The surface covered by the binder combined a greasy patch, flanked by loops, with a helical face where hydrophobic and charged side chains lay side by side. It belonged to a bacterial RsbT co-antagonist protein RsbRD N-terminal domain-containing protein.

Target sequence: MSLTQSLAAKKQEILKSWFQTTVDSYPADTARFLKGQKDPFANPVGKATYQSLDALLDALATGAGRDAMASALDPILRIRAVQTFTPSMATSFVFSLKQIIRKHLPGRGSDADLDMGGLDRQIDEMAMAAFDIYVACREKIYELKATESRNQFFGSLKRAGLIVEAEADGPGF

Starting binder, a 66-residue minibinder: MSEELREKVREIGEKIYKKYKKKYKKAVFPFDNEADFVRYLILQAGESDDPEEAYEELEEEYKRLD

In silico complex, binder last:
Amino acid sequence: MSLTQSLAAKKQEILKSWFQTTVDSYPADTARFLKGQKDPFANPVGKATYQSLDALLDALATGAGRDAMASALDPILRIRAVQTFTPSMATSFVFSLKQIIRKHLPGRGSDADLDMGGLDRQIDEMAMAAFDIYVACREKIYELKATESRNQFFGSLKRAGLIVEAEADGPGF
Amino acid sequence: MSEELREKVREIGEKIYKKYKKKYKKAVFPFDNEADFVRYLILQAGESDDPEEAYEELEEEYKRLD
Repeated sequence: MSLTQSLAAKKQEILKSWFQTTVDSYPADTARFLKGQKDPFANPVGKATYQSLDALLDALATGAGRDAMASALDPILRIRAVQTFTPSMATSFVFSLKQIIRKHLPGRGSDADLDMGGLDRQIDEMAMAAFDIYVACREKIYELKATESRNQFFGSLKRAGLIVEAEADGPGF
Repeated sequence: MSEELREKVREIGEKIYKKYKKKYKKAVFPFDNEADFVRYLILQAGESDDPEEAYEELEEEYKRLD
């Protein structure tokens, strides 16, 4: 059985394990909510995480290129970029996939012909894409924070009477 | 995405956060605060193919929470 066929056959088991490992990077109460709340409107974080991991496994199984991996990574990394993770903790779920796949693929003995070195290289490419996407998302977050700071500063100056408010209409001269 | 639309997303996001916090207490989100949640929504809308539609979906979510 090819690596592609083995990944496809075990996809749901791998996806379940990977989702649990990924959400377990959150505090215990949050992890329970993310695993348990199935309504995508009430749990957009759990939905986005699951969608990303599902798409990443498809990309891996089909040998899809870096653009497909980047597109699949964007939903989860957009979330983690606004959260309090360190960069390494935000992206560590990619590296956990190596161990998770090894646990679920038939491996020892008769299936030793699977190209695990090629799989490791694909996961390394995924990790490099994750770094690029995470940094891009963080840059956008920093731009938003800078805008907020400017707006707060000008608002404080207006309240203190240090800059002119917009022209007032009516009797309030 | 326009500054005006961004501000609309901010406003609806603040309302959604308050409803979620009331409904789901400690387990509302893996976001530490309202500002982080609102920044996530702004980033989502700005990266979408149709930011106006993204905003309209947030309005529908807000109505659903009632």

The binder's second helix lay against the target's Arg78, Ile79, Val82 and the stretch from Lys140 to Glu148, while the preceding loop reached the target's Phe33, Val45 and Gln83. All structures and binding changes here were computed, not measured. Each variant was built on the working design, the best so far, and mutations always refer to binder residues.

## Variant 1: Tyr40→Met

Relative to the starting design, Tyr40→Met made a better predicted binder. Methionine, in the second helix, touched the same target residues as tyrosine: Arg78, Ile79 and Val82. The binder's Phe31 gained contact with target Ile79, and its Asp36 with target Val82, although its Tyr20 and Tyr24 lost some packing. A slimmer, flexible side chain may have let its neighbours settle closer. Met40 was carried forward.

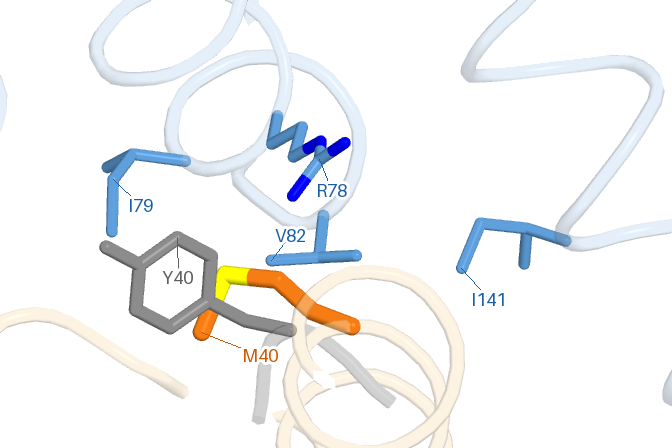
Tyr40→Met beside target Arg78, Ile79, Val82 and Ile141, with the old side chain gray, the new one orange and target residues blue. These views use one predicted model apiece and draw its polar contacts as dashes; the description keeps to bonds found in a majority of the models.

## Variant 2: Ala27→Glu

Ala27→Glu probably gave a worse binder, according to the model. This loop position still rested on target Asp29 and hydrogen-bonded through its backbone to target Thr30. However, it now placed a negative charge beside the aspartate, so repulsion was the likely cost.

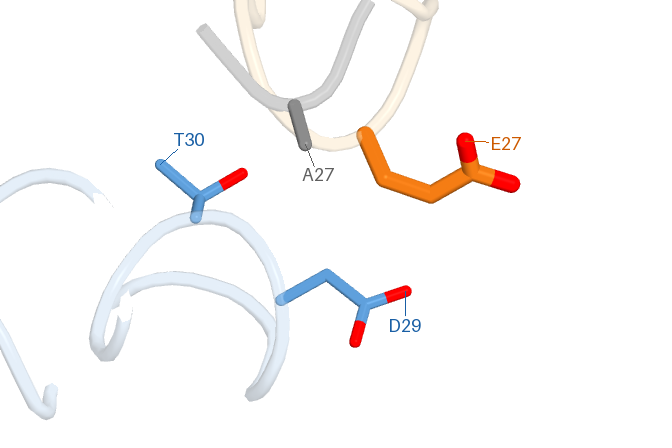
Ala27→Glu with target Asp29 and Thr30.

## Variant 3: Ala27→Lys + Phe31→Pro

For Ala27→Lys + Phe31→Pro, predicted binding was sharply down. Phe31 had reached from the loop to the target's Pro44, Val45, Ile79, Val82 and Gln83, whereas proline only grazed Gln83. Lys27 lost alanine's contacts with target Asp29 and Thr30, and the binder shifted position. Emptying a hydrophobic patch plausibly hurt, but the two effects could not be separated.

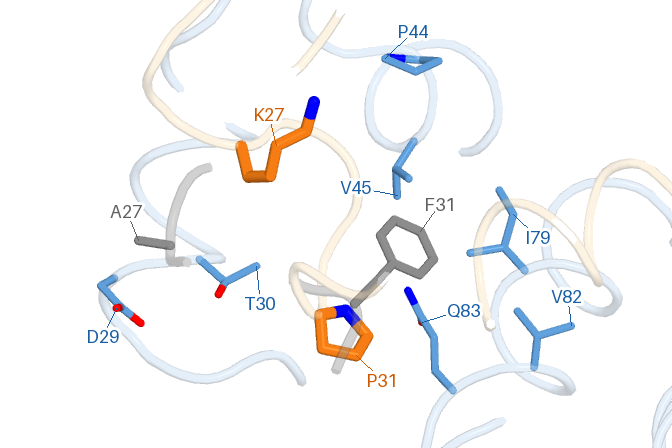
Ala27→Lys + Phe31→Pro with target Asp29, Thr30, Pro44, Val45, Ile79, Val82 and Gln83.

## Variant 4: Glu47→Met

The computed outcome of Glu47→Met was a large loss of binding. From the second helix, glutamate had formed salt bridges with the target's Arg78 and Lys140. Methionine only brushed target Asp74 and Cys137. Those bridges apparently outweighed any repulsion between Glu47 and Asp74.

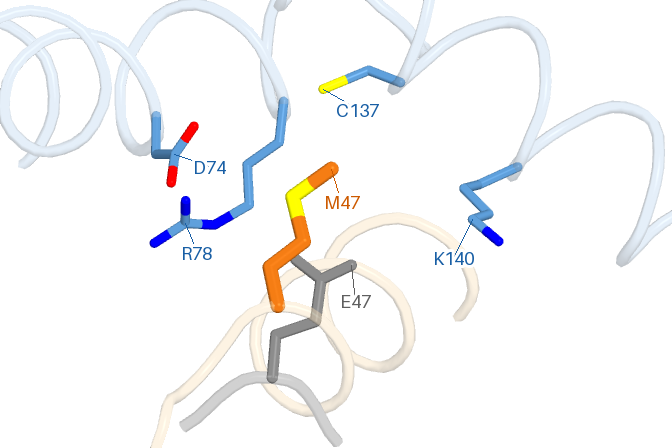
Glu47→Met with target Asp74, Arg78, Cys137 and Lys140.

## Variant 5: Arg39→Phe

With Arg39→Phe in place, the target was predicted to be engaged less well than by the working design. This second-helix arginine had lain along the target's Ile141, Leu144 and Lys145 and formed a salt bridge with its Glu148. Phenylalanine kept much of the packing but lost Ile141 and the bridge, which seemed to matter more than removing a positive charge near Lys145.

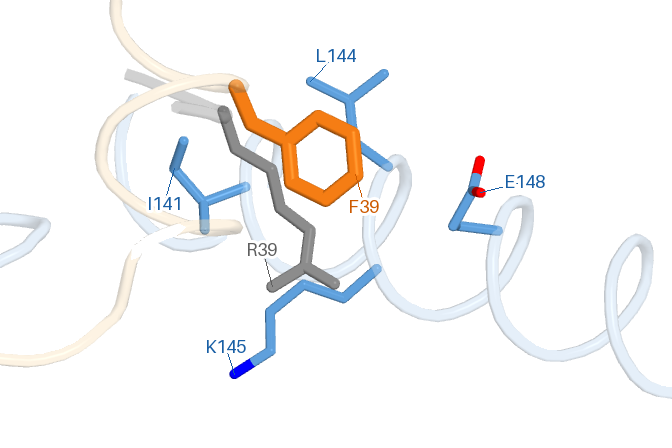
Arg39→Phe with target Ile141, Leu144, Lys145 and Glu148.

## Variant 6: Arg39→Met + Gln44→His

Compared with the working design, Arg39→Met + Gln44→His made a far poorer predicted binder. The model could not place it reliably, so new contacts could not be read. Methionine lacks the charge to pair with target Glu148, and Gln44, in the same helix, had rested on target Arg78. Either change could have contributed.

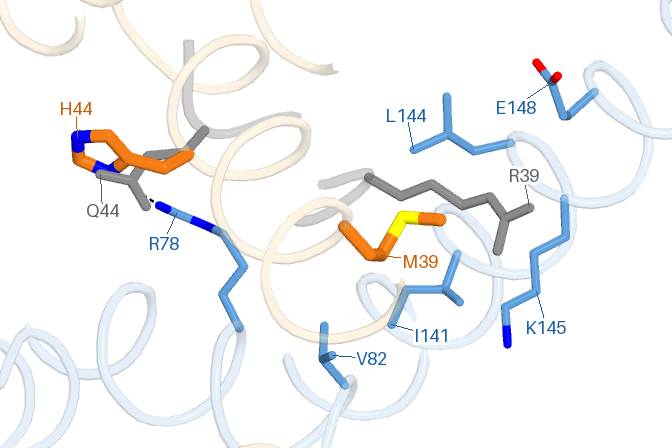
Arg39→Met + Gln44→His with target Arg78, Val82, Ile141, Leu144, Lys145 and Glu148.

## Variant 7: Arg39→Tyr

Arg39→Tyr was probably a much worse binder, by the model's estimate. Like phenylalanine, tyrosine lay against target Leu144, Lys145 and Glu148 without a salt bridge. The binder's Glu47 also lost its packing on target Lys140, though the contacts did not clearly explain the steeper drop.

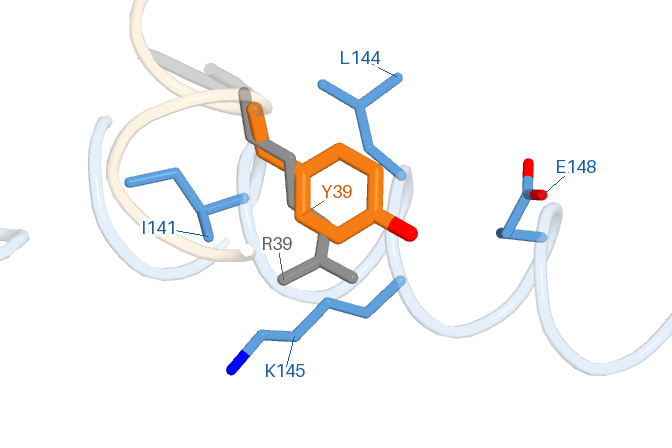
Arg39→Tyr with target Ile141, Leu144, Lys145 and Glu148.

## Variant 8: Val28→Ile

For Val28→Ile, predicted binding was down. Isoleucine kept this loop position against target Phe33, but the backbone hydrogen bond to target Asn43 disappeared, as did the contact between binder Ala27 and target Asp29. The extra carbon may have nudged the loop out of place.

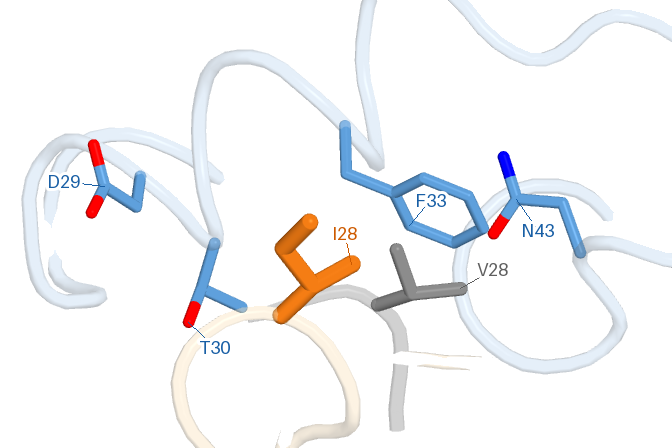
Val28→Ile with target Asp29, Thr30, Phe33 and Asn43.

## Variant 9: Arg39→Tyr + Leu43→Trp

The modelled outcome of Arg39→Tyr + Leu43→Trp was a large loss. Leu43, in the second helix, had nestled against the target's Lys140, Ile141 and Leu144. Tryptophan kept Lys140 but traded the hydrophobic pair for Arg78 and Cys137, and binder Met40 left target Ile79. Tyr39 alone had already fared very poorly, so tryptophan offered no rescue, and its own cost was unclear.

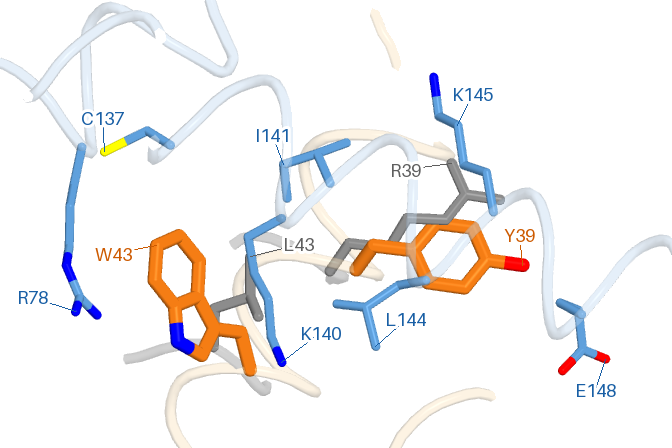
Arg39→Tyr + Leu43→Trp with target Arg78, Cys137, Lys140, Ile141, Leu144 and Glu148.

## Variant 10: Leu43→Trp + Glu61→Phe

With Leu43→Trp + Glu61→Phe in place, computed engagement was worse than for the working design. In the third helix, Glu61 had only grazed target Pro44, while Phe61 settled on target Phe41. Tryptophan again left target Ile141 and Leu144, and binder Glu47 lost its salt bridge to target Lys140. The bulky ring may have crowded that pair, although neither mutation was tested alone.

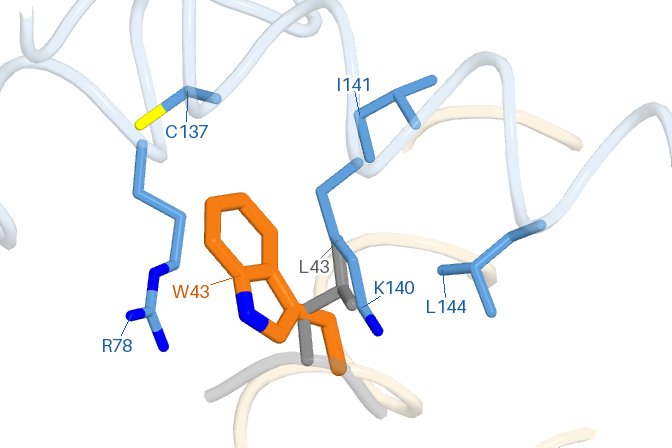
Leu43→Trp with target Arg78, Cys137, Lys140, Ile141 and Leu144.

## Variant 11: Phe31→Ile + Ile42→Val

Against the working design, Phe31→Ile + Ile42→Val made a far poorer predicted binder. Of phenylalanine's target partners, Ile31 kept only Gln83. Val42, in the second helix, no longer reached target Leu144, and binder Arg10 lost its bridge to target Glu148. Both replacements were hydrophobic but smaller, suggesting that reach mattered as well as greasiness.

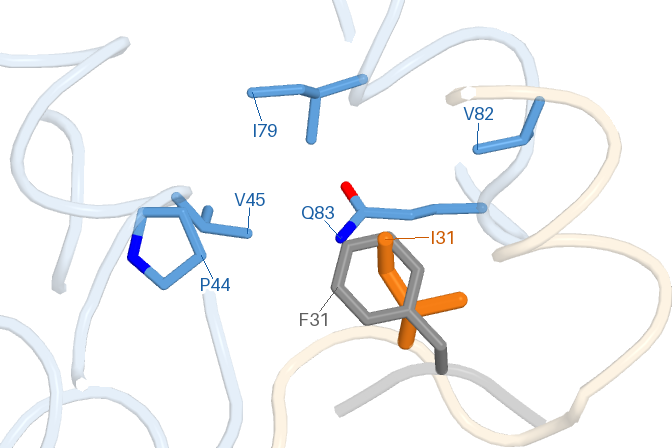
Phe31→Ile with target Pro44, Val45, Ile79, Val82 and Gln83.

## Variant 12: Pro30→Ile + Glu34→Phe

Pro30→Ile + Glu34→Phe was probably a far worse binder in the model, which found no dependable binding arrangement. Pro30 had sat on target Val45, its backbone hydrogen-bonded to target Gln83, while Glu34, in the second helix, had no stable partner. Losing proline's rigidity may have loosened the loop, but the exchange of charge for an aromatic ring could also have contributed.

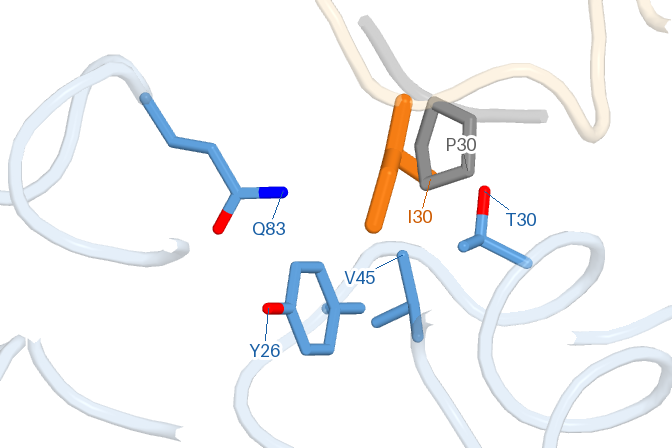
Pro30→Ile with target Tyr26, Thr30, Val45 and Gln83.

## Variant 13: Arg10→Glu + Arg39→Glu

For Arg10→Glu + Arg39→Glu, predicted binding was steeply down, and the binder could not be positioned with confidence. Arg10, in the first helix, and Arg39 had both paired with target Glu148. Reversing their charges presumably turned attraction into repulsion.

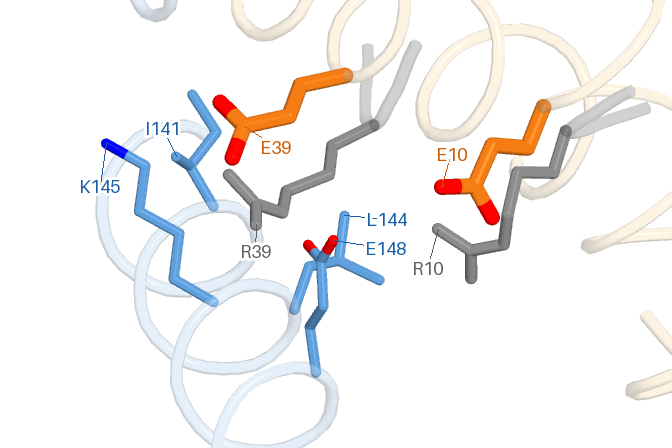
Arg10→Glu + Arg39→Glu with target Ile141, Leu144, Lys145 and Glu148.

## Variant 14: Lys26→Ile

The computed outcome of Lys26→Ile was a large loss. This loop lysine had only skimmed target Thr30, and isoleucine made no lasting contact, so direct interactions explained little. Neighbouring Ala27 lost its hold on target Asp29 and Thr30, hinting that the branched, hydrophobic residue had reshaped the loop.

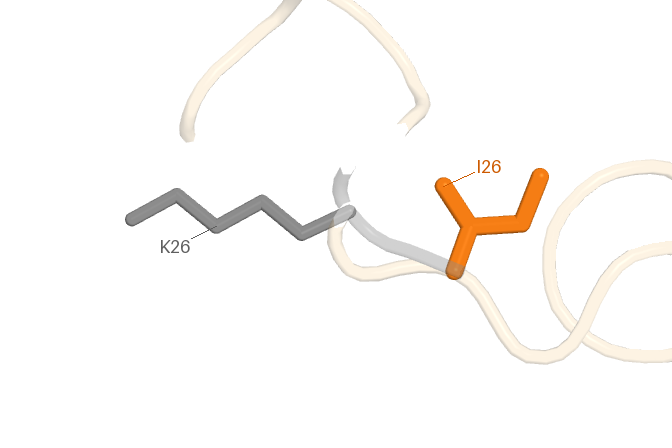
Lys26→Ile, with no target residue close enough to be drawn.

## Variant 15: Val28→Leu

With Val28→Leu in place, modelled engagement was far worse than for the working design. Like isoleucine, leucine stayed on target Phe33 and lost the backbone hydrogen bond to target Asn43. Extra bulk again seemed unwelcome, though the contacts did not account for the size of the drop.

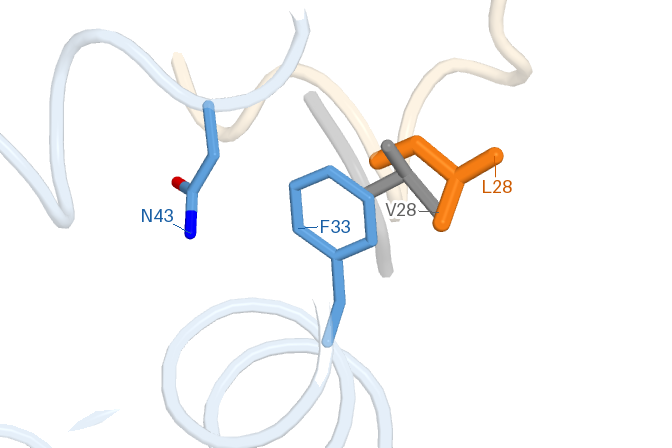
Val28→Leu with target Phe33 and Asn43.

## Variant 16: Arg10→Gln + Lys26→Arg

Relative to the working design, Arg10→Gln + Lys26→Arg made a roughly equivalent predicted binder. Gln10 gave up the salt bridge to target Glu148, and Arg26 lightly touched target Pro27, Thr30 and Thr84. The Arg10 bridge thus looked dispensable with Arg39 present, unless Arg26 compensated. Neither mutation was kept.

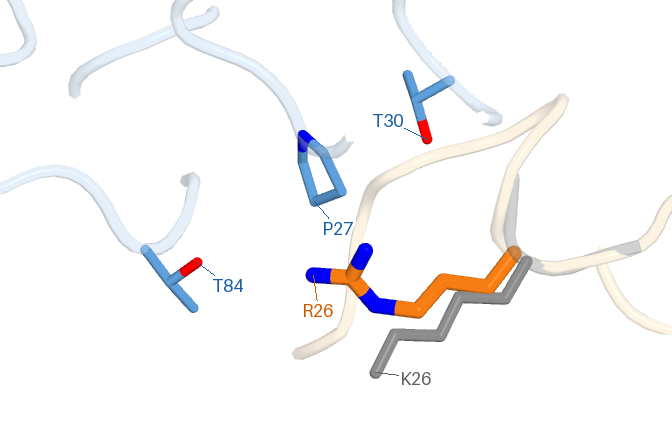
Lys26→Arg with target Pro27, Thr30 and Thr84.

## Variant 17: Tyr20→Arg + Val28→Ala

Tyr20→Arg + Val28→Ala was probably a far better binder, according to the model. Arg20, in the first helix, kept tyrosine's packing on target Pro44 and added a hydrogen bond to the backbone of target Phe41. Ala28 still touched target Phe33. It too lost the bond to target Asn43, so that loss alone was unlikely to explain the results with isoleucine and leucine.

The binder's Tyr24, Pro30 and Glu61 gained contacts with target Ala42, Thr30 and Phe41, respectively. A smaller residue at 28 may have let the loop seat better, but credit belonged to the pair, and both mutations were kept.

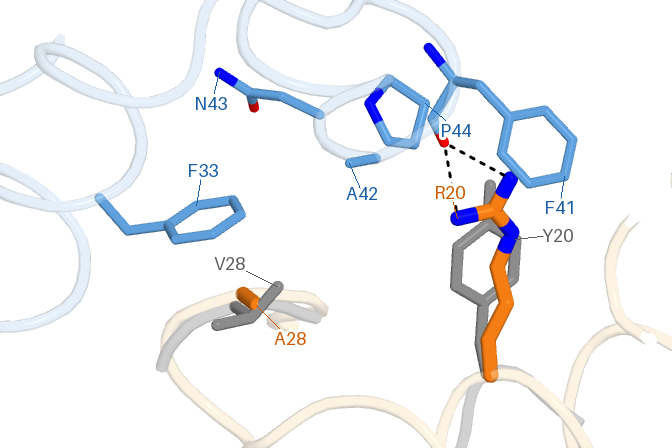
Tyr20→Arg + Val28→Ala with target Phe33, Phe41, Ala42, Asn43 and Pro44.

## The resulting design

The best design overall carried Tyr20→Arg + Val28→Ala + Tyr40→Met. Its predicted binding was far better than that of the starting design, and its interface was modelled with confidence.

Final sequence: MSEELREKVREIGEKIYKKRKKKYKKAAFPFDNEADFVRMLILQAGESDDPEEAYEELEEEYKRLD

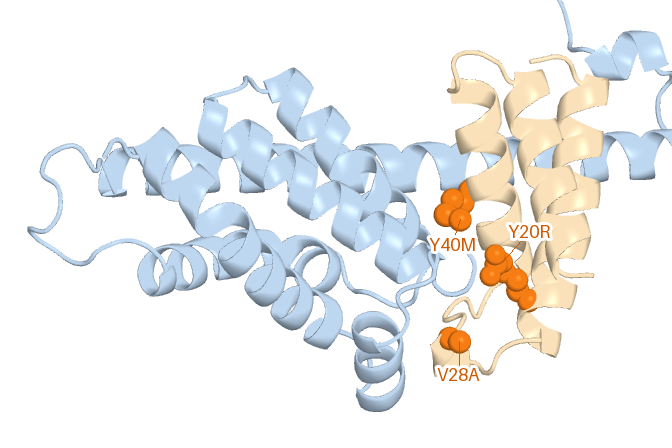
The whole final complex, with the target pale blue, the binder pale orange and side chains that differ from the start as orange spheres.

## What this target wants from a binder

The predictions favored charge pairing along the binder's second helix, with Arg39 facing target Glu148 and Glu47 meeting target Arg78 and Lys140. Hydrophobic packing came from flexible Met40 on target Ile79 and Val82, with Ile42 and Leu43 against target Leu144.

In the binder's loop, they favored Pro30 and a large aromatic at 31 over target Val45, alanine at 27, and a long, positive side chain at 26. A small residue at 28 did best, together with Arg20 reaching the backbone of target Phe41. The evidence for binder positions 20, 30, 31, 42 and 43 came only from paired mutations.

The predictions argued against removing the charge at binder position 39 or 47, placing an acid beside target Asp29, enlarging position 28 or putting isoleucine at 26. More tentatively, they disfavored shrinking 31 or 42 and introducing tryptophan at 43.